Redesigning a helix-and-strand minibinder against the fungal protein Pcc1

The target is the transcription factor Pcc1 from Pneumocystis, possibly a single domain of it, and the binder is a minibinder of 88 residues.

Target, Pcc1: MSQSFIKFDHIIDISIPFPTEQLASQVAAVLSVDLELKKHLVYREIRVDGLYFSVVFQSNDLKVLRVSVDSFLDNIILIIRTVNECGDL
Starting binder: NEYELNEKAIEILKKIVRPDLDKADEDDPARWTADLAYVKENGENYIKFRRVRRIKAGGEEEEEEIELKFNADDEEEQEAALERYKNQ

Co-folded model of the target and the binder:
Amino acid sequence: MSQSFIKFDHIIDISIPFPTEQLASQVAAVLSVDLELKKHLVYREIRVDGLYFSVVFQSNDLKVLRVSVDSFLDNIILIIRTVNECGDL
Amino acid sequence: NEYELNEKAIEILKKIVRPDLDKADEDDPARWTADLAYVKENGENYIKFRRVRRIKAGGEEEEEEIELKFNADDEEEQEAALERYKNQ
Repeated sequence: MSQSFIKFDHIIDISIPFPTEQLASQVAAVLSVDLELKKHLVYREIRVDGLYFSVVFQSNDLKVLRVSVDSFLDNIILIIRTVNECGDL
Repeated sequence: NEYELNEKAIEILKKIVRPDLDKADEDDPARWTADLAYVKENGENYIKFRRVRRIKAGGEEEEEEIELKFNADDEEEQEAALERYKNQ
């Protein structure tokens, strides 16, 4: 019996420059804590290097992948709005 | 401000990647990198999006690059660019 799900059909890499290193790190910290409910269906890895925020998604399930990417980007927007309106988290 | 530009760029990114994910299937999997950049030209702010997709057609691995550039303050231009991207 083969080991399941080590290899993913879909691999997406997204890189986003942020206005500050602090904002990039804050967004990464917030998003790294959450949403492990579907972790066996979607692999997600967040990296920050200076101003650049990067995320990799890997999955064999397109439906779950689409939702995960969409939700992830919505959450980034929400964090940025919160920081802009409140000056901090 | 730069926070508003950042937010707008990600909103546009969401609309750009959605068609790519909708088009993918088991025979044409989603395999790409996407990156945003901010460019200032003639006092105006532009958002640049670049996608590099790996394609395996006919037994050879190829890269397909698409680049879009939007004036951050021109919603009509943004919508037109998104429609062209969606229909390719």

Every structure, contact and binding effect described here was computed; none was measured.

The site on Pcc1 has two parts. One is an edge strand, His10 to Pro17, with Asp9 just before it and Phe18, Pro19 and Thr20 just after. The other is the face of a long helix running from Leu62 to Asn84, which mixes greasy residues (Leu65, Val69, Leu73, Ile77, Ile80) with charged ones (Arg66, Asp70, Asp74, Arg81). Leu23, from another helix, adds to the far end.

The starting binder answered with two elements of its own. Its first helix lay against the target's helix and strand, with Ile10, Leu13 and Leu21 on the greasy residues, Lys14 paired with Asp70 and Asp74, Glu7 and Glu11 with Arg81, and Asp22 with Arg66. Its first strand, Arg31 to Tyr38, ran beside the target's edge strand and shared backbone hydrogen bonds with Ile11, Asp13 and Ser15. A loop containing Ala24, Pro29 and Ala30 joined the two. Each trial below changed one or two residues of the best design so far, called the template.

Trial 1 combined Y3R + E11K, both on the binder's first helix. The pair scored level with the template, which was kept. Tyr3 had rested on Leu23, Val83 and Asn84 of the target; Arg3 kept Leu23 and Asn84, adding a hydrogen bond to Asn84, but lost Val83. Glu11 had touched Ile77 and formed a salt bridge with Arg81, whereas Lys11 kept Ile77 and put a positive charge near that arginine. The new bond at one site may have offset the lost charge pairing at the other, though the two effects were not separated.

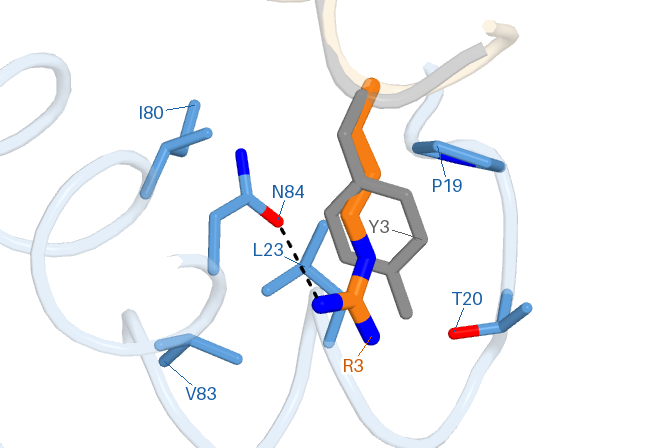
Close-up of Y3R, with the old side chain in gray, the new one in orange and target residues including Leu23, Val83 and Asn84 in blue. Each close-up shows one of several predicted models, with close polar atoms joined by dashes; the discussion ignores those that don't recur across predictions.

Trial 2 joined D22L, at the end of the binder's first helix, to D25I, in the loop that follows. The double variant scored far below the template and was dropped. In the template, Asp22 made a salt bridge with the target's Arg66, while Asp25 came only marginally near His10 and Leu62. The model of the variant was too uncertain to say what either new side chain touched, so the contacts cannot explain the size of the drop or divide it between the two replacements.

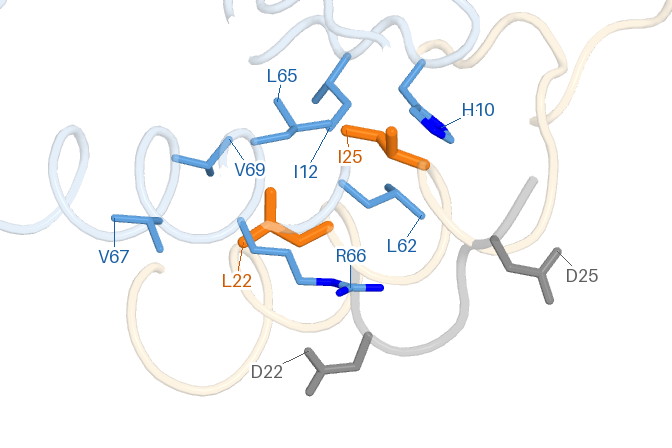
Close-up of D22L and D25I, with the variant laid onto the earlier design's pose and target residues including His10, Leu62 and Arg66 shown.

Trial 3 made P29A + L36E, one replacement in the loop and one in the binder's strand. It scored below the template, which stayed in place. Pro29 had rested on Asp9 and His10 of the target, and Ala29 kept only a slight touch on Asp9. Leu36 had covered Ile16 and Pro17 while its backbone bonded to that of Ser15; Glu36 held the same three contacts. A likely cost is that a charged side chain suits greasy Ile16 and Pro17 poorly, but the smaller residue at 29 may share the blame.

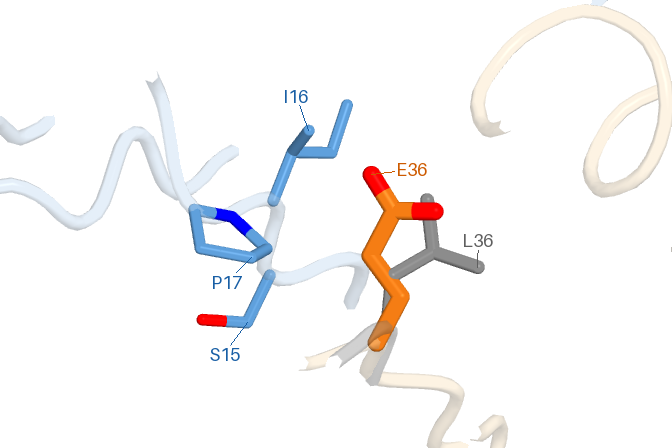
Close-up of L36E, with target residues Ser15, Ile16 and Pro17.

Trial 4 took D22L alone. It scored about level with the template, and Asp22 was retained. The salt bridge between Asp22 and the target's Arg66 disappeared, yet the backbone of Leu22 now made a hydrogen bond to that same arginine. Elsewhere, Val17 gained contact with Leu73 as Ile10 lost it. The new backbone bond may have helped make up for the missing charge pair, so the salt bridge looks useful but not essential.

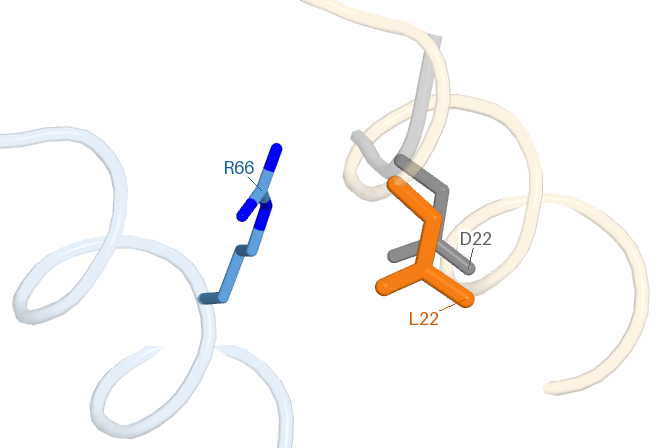
Close-up of D22L, with target residue Arg66.

Trial 5 tested D25V by itself, in the loop just after the first helix. The variant scored below the template and was not carried forward. Asp25 had hardly met the target, near His10 and Leu62, while Val25 settled against Lys63. Other contacts shifted too: Arg31 gained a salt bridge with Asp13, while Lys14 lost its pairing with Asp70 and Leu21 lost Leu65. A greasy side chain beside a charged lysine is probably a weak exchange, and the losses on the helix may matter as much.

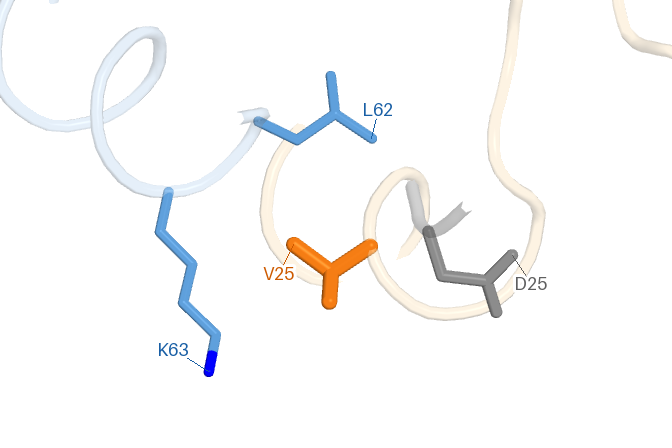
Close-up of D25V, with target residues Leu62 and Lys63.

Trial 6 returned to the binder's strand with L36I. It scored on a par with the template, so Leu36 remained. The backbone pairing with Ser15 survived, as did contact with Pro17, but Ile36 no longer reached Ile16. Asn1 also lost its hydrogen bond to Asn84, and Ile10 its contact with Leu73. Since both side chains are greasy and similar in size, a small net effect is unsurprising.

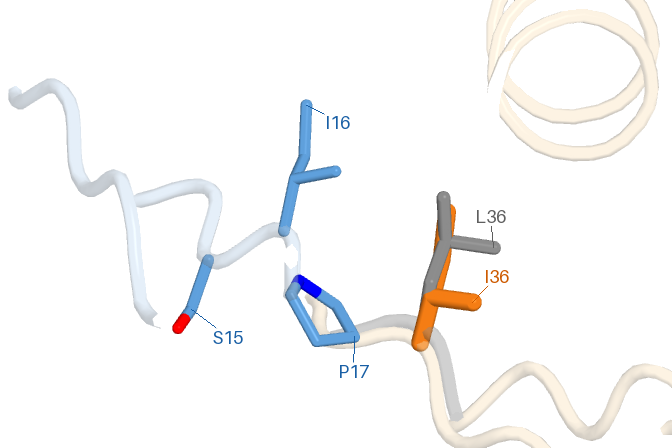
Close-up of L36I, with target residues Ser15, Ile16 and Pro17.

Trial 7 paired D28A, in the loop, with W32I, in the middle of the strand. The pair scored above the template and became the new one, so both replacements were carried forward. Asp28 had made no steady contact with the target, and Ala28 made only a faint one with His10. Trp32 had covered Ile12 and Ile14; Ile32 kept Ile12, gave up Ile14, and held the backbone hydrogen bonds with Ile11 and Asp13. On the helix, Val17 newly met Ile12 and Arg18 met Arg66. The smaller greasy residue may suit this stretch better than the bulky ring, but the gain cannot be assigned to either replacement alone.

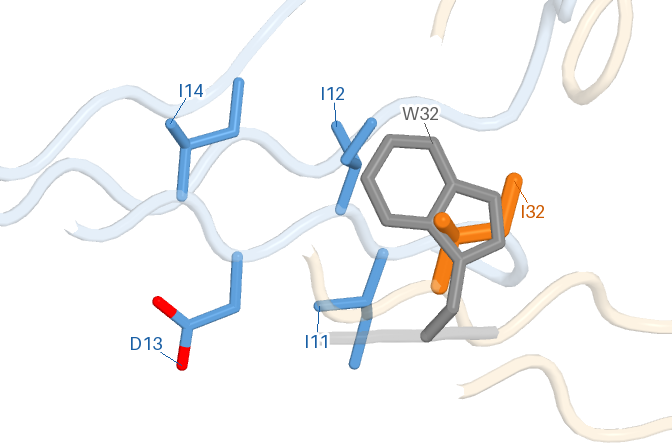
Close-up of W32I, with target residues Ile11, Ile12, Asp13 and Ile14.

Trial 8 put E2K, at the start of the helix, together with L36P in the strand. The double variant scored far below the new template and was rejected. Lys2 stayed against the target's Pro19, much as Glu2 had. Pro36 kept Ile16 but lost both Pro17 and the backbone pairing with Ser15, and Tyr3 lost touch with Ile80 and Asn84 at the far end. Proline has no backbone NH to offer a neighboring strand, which probably accounts for much of the fall, although E2K was not tested apart from it.

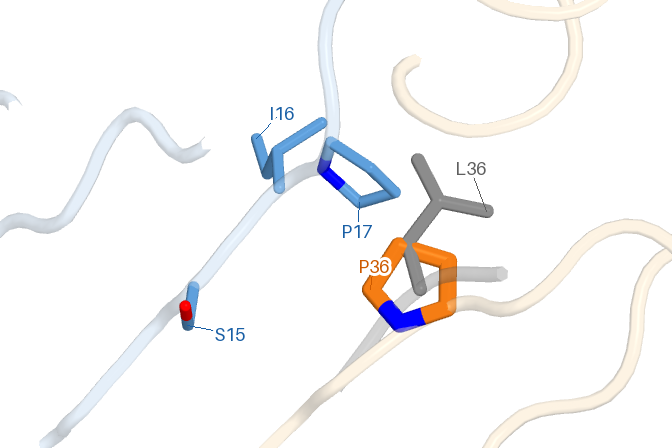
Close-up of L36P, with target residues Ser15, Ile16 and Pro17.

Trial 9 was L36M, at the same strand position. It is predicted to improve binding over the template, so Met36 was carried forward alongside Ala28 and Ile32. Its listed contacts matched those of Leu36: the backbone pairing with Ser15, and the side chain on Ile16 and Pro17. Leu21 gained contact with Ile12, while Arg18 lost its contact with Arg66. Methionine's long, flexible, greasy side chain may fit against Ile16 and Pro17 a little better, but the contacts themselves do not show why it won.

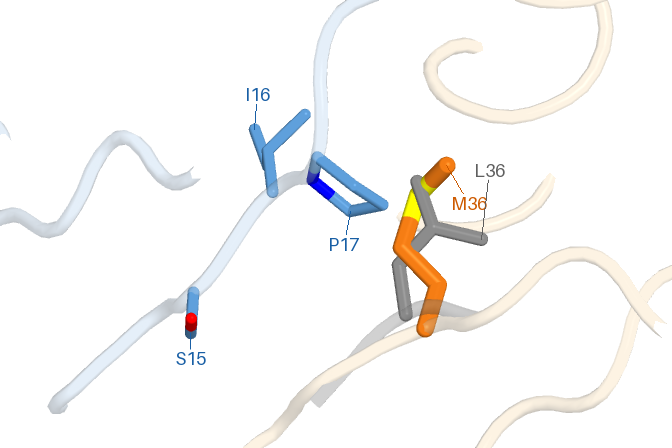
Close-up of L36M, with target residues Ser15, Ile16 and Pro17.

Trial 10 made T33N + Y38L, both in the binder's strand. The pair scored below the template, which went on unchanged. Residue 33 met Asp13 only lightly, before and after. Tyr38 had lain against the target's Pro17, and Leu38 scarcely reached it. Losing the broad aromatic ring from the proline is the likelier cause, though T33N was never tried separately.

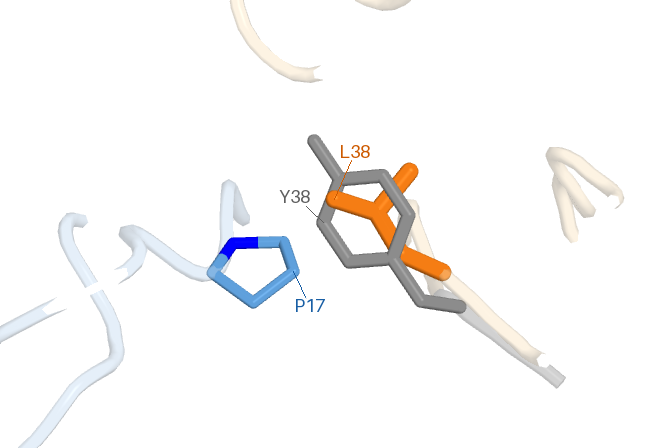
Close-up of Y38L, with target residue Pro17.

Trial 11 placed an acid in the loop with P29E. The variant scored below the template and was set aside. Pro29 had rested on Asp9 of the target, but Glu29 made only slight contact there. Ala30 gained a backbone pairing with Asp9 and lost its backbone hydrogen bond to His10, and the side chain of Arg31 let go of the backbone of Asp9. A negative charge next to an aspartate is probably unwelcome.

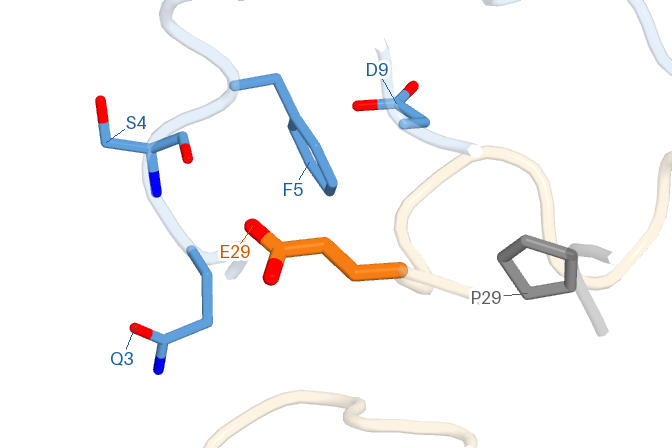
Close-up of P29E, with the old binder laid onto the new pose and target residues including Phe5 and Asp9 shown.

Trial 12 combined E2A, on the helix, with I32V, in the strand. It scored about the same as the template, so neither replacement was kept. Ala2 still touched Pro19, as Glu2 had. Val32 still covered Ile12 and kept both backbone pairings, with Ile11 and Asp13. Valine and isoleucine are close in shape and greasiness, which fits the unchanged result at 32, and the charge of Glu2 seems to matter little.

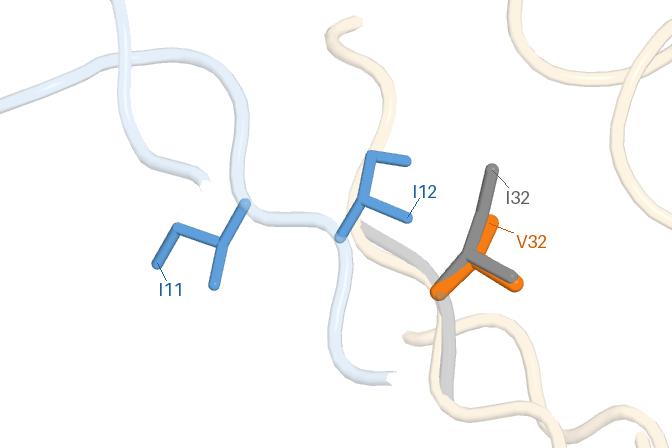
Close-up of I32V, with target residues Ile11 and Ile12.

Trial 13 joined E4T to R18W, both on the binder's first helix. The pair scored far below the template and went no further. Glu4 had only brushed Asn84, and Thr4 made no steady contact. Arg18 had formed a salt bridge with the target's Asp70; Trp18 spread over Ile12, Leu65, Arg66 and Val69 and made a hydrogen bond to Asp70. Despite this larger contact, Asn1, Glu2 and Tyr3 each lost a contact at the other end of the helix. The missing positive charge opposite Asp70 may have hurt, but the two replacements were not separated.

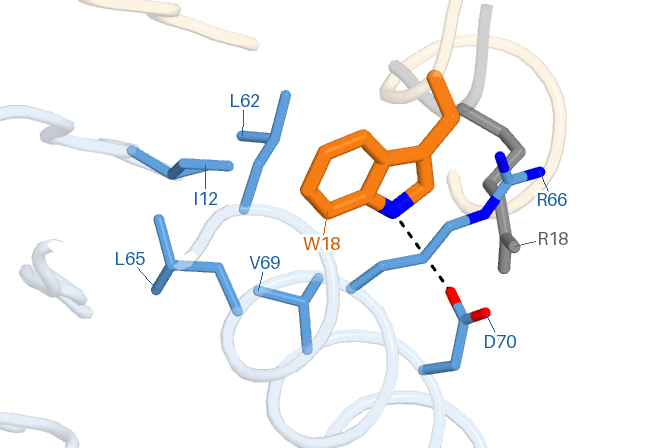
Close-up of R18W, with target residues including Ile12, Leu65, Arg66, Val69 and Asp70.

Trial 14 was A30S, at the end of the loop. It is predicted to impair binding, and Ala30 stayed. Ala30 had rested on His10, with backbone hydrogen bonds to His10 and Ile11. Ser30 paired through its backbone with Asp9 and Ile11 and made a hydrogen bond to His10, while Pro29 lost Asp9 and Arg31 lost its bond to the backbone of Asp9. By count of hydrogen bonds, Ser30 itself had lost nothing, so its own contacts do not explain the lower score; the losses beside it might.

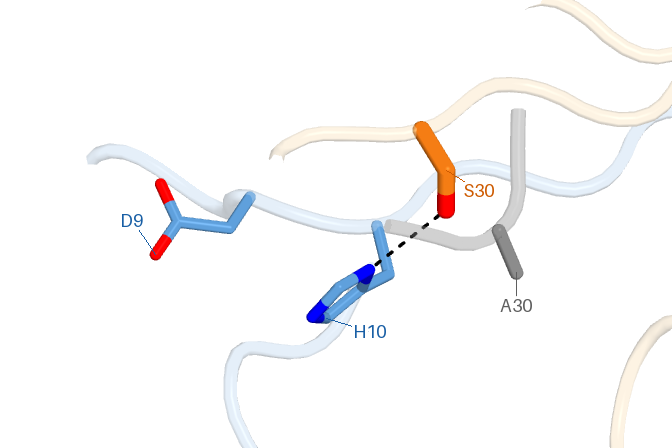
Close-up of A30S, with target residues Asp9 and His10.

Trial 15 exchanged the first strand residue, R31Y. The variant scored below the template and was discarded. The side chain of Arg31 had made a hydrogen bond to the backbone of Asp9, whereas Tyr31 gave that up and leaned on Ile11 instead. Contact with one greasy residue probably did not repay the loss of a polar, positively charged side chain next to an aspartate.

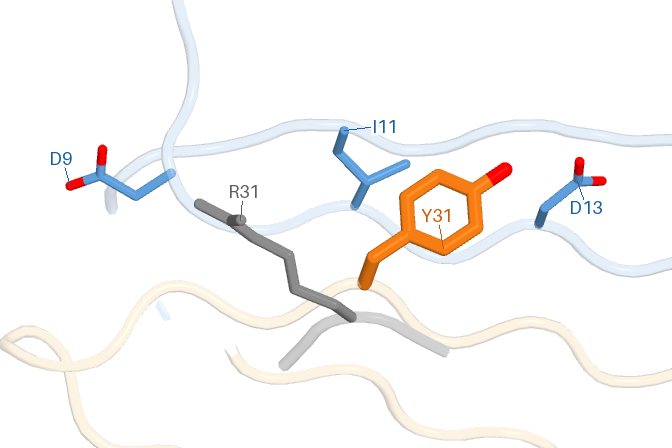
Close-up of R31Y, with target residues Asp9, Ile11 and Asp13.

Trial 16 brought proline back to the strand, alone this time, as M36P. It scored far below the template, and Met36 was kept. Pro36 touched Ile16 but lost Pro17 and the backbone pairing with Ser15. Ile10 and Leu13 found extra contacts on Ile76, Ile14 and Leu73, which did not rescue the score. With no second replacement to cloud the reading, the lost backbone pairing is the probable reason.

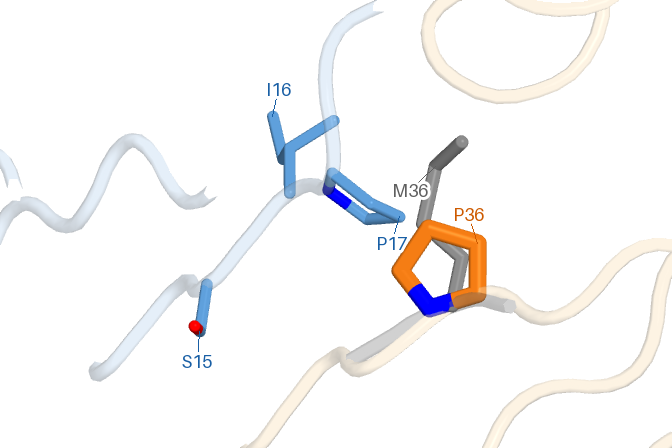
Close-up of M36P, with target residues Ser15, Ile16 and Pro17.

Trial 17 changed the middle of the helix with K14Y. It scored far below the template, which therefore stood. Lys14 had touched Leu73 and held a salt bridge with Asp74. Tyr14 kept Leu73 and made a hydrogen bond to Asp70, but lost Asp74. An uncharged ring is probably a poor substitute for a positive charge facing two aspartates.

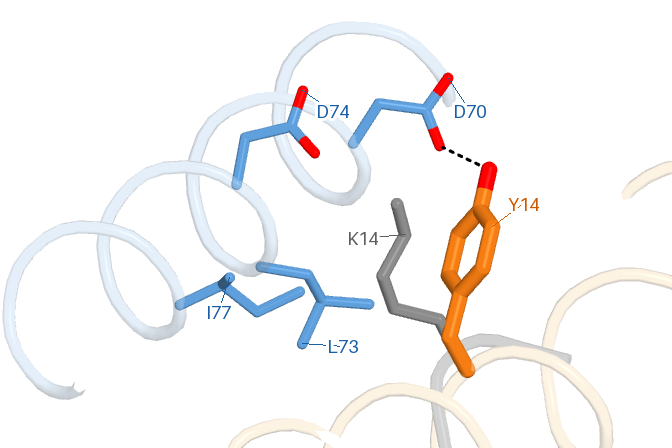
Close-up of K14Y, with target residues Asp70, Leu73, Asp74 and Ile77.

The best design overall was therefore the one from Trial 9, which differs from the start by D28A, W32I and L36M and is predicted to bind far better than it.

Final binder: NEYELNEKAIEILKKIVRPDLDKADEDAPARITADMAYVKENGENYIKFRRVRRIKAGGEEEEEEIELKFNADDEEEQEAALERYKNQ

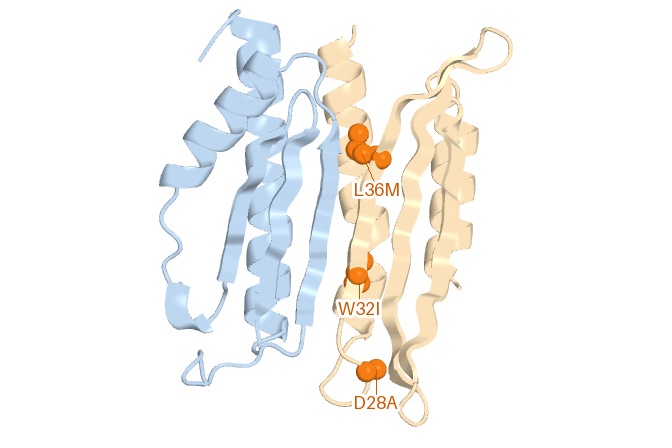
The whole final complex, with the target in pale blue, the binder in pale orange and the side chains that differ from the start as orange spheres.

For this target, the predictions favor a binder strand that pairs cleanly with the edge strand from Ile11 to Ser15. Position 36 is the best tested: it wants a flexible, greasy side chain over Ile16 and Pro17, with methionine ahead of leucine, and isoleucine level with leucine. Proline there fared very badly both times, once on its own, and glutamate did poorly in company with P29A. Position 32, over Ile12, accepts isoleucine or valine; the gain on leaving tryptophan came together with D28A, so the preference for a smaller residue is likely rather than proven. At 38, an aromatic ring against Pro17 seems worth keeping, though its loss was tested only alongside T33N.

Around Asp9 and His10, the predictions favor proline at 29, alanine at 30 and arginine at 31. An acid at 29 should be avoided, and so should a swap of Arg31 for tyrosine. In the loop before them, Asp25 is best left alone, even though it hardly touches the target: valine there did worse, and isoleucine was part of a failed pair.

On the helix, positive charge should face the target's acidic patch. Lys14 opposite Asp74 is the clearest case, and Arg18 opposite Asp70 probably belongs with it, though its replacement was tested only with E4T. The outer positions look more forgiving. Asp22 could become leucine at little cost, and changes at 2, 3 and 11 were tolerated in at least one pairing. The broader lesson is that added contact is no guarantee of a better score: the tryptophan at 18 touched more of the target, and its design still fell far behind.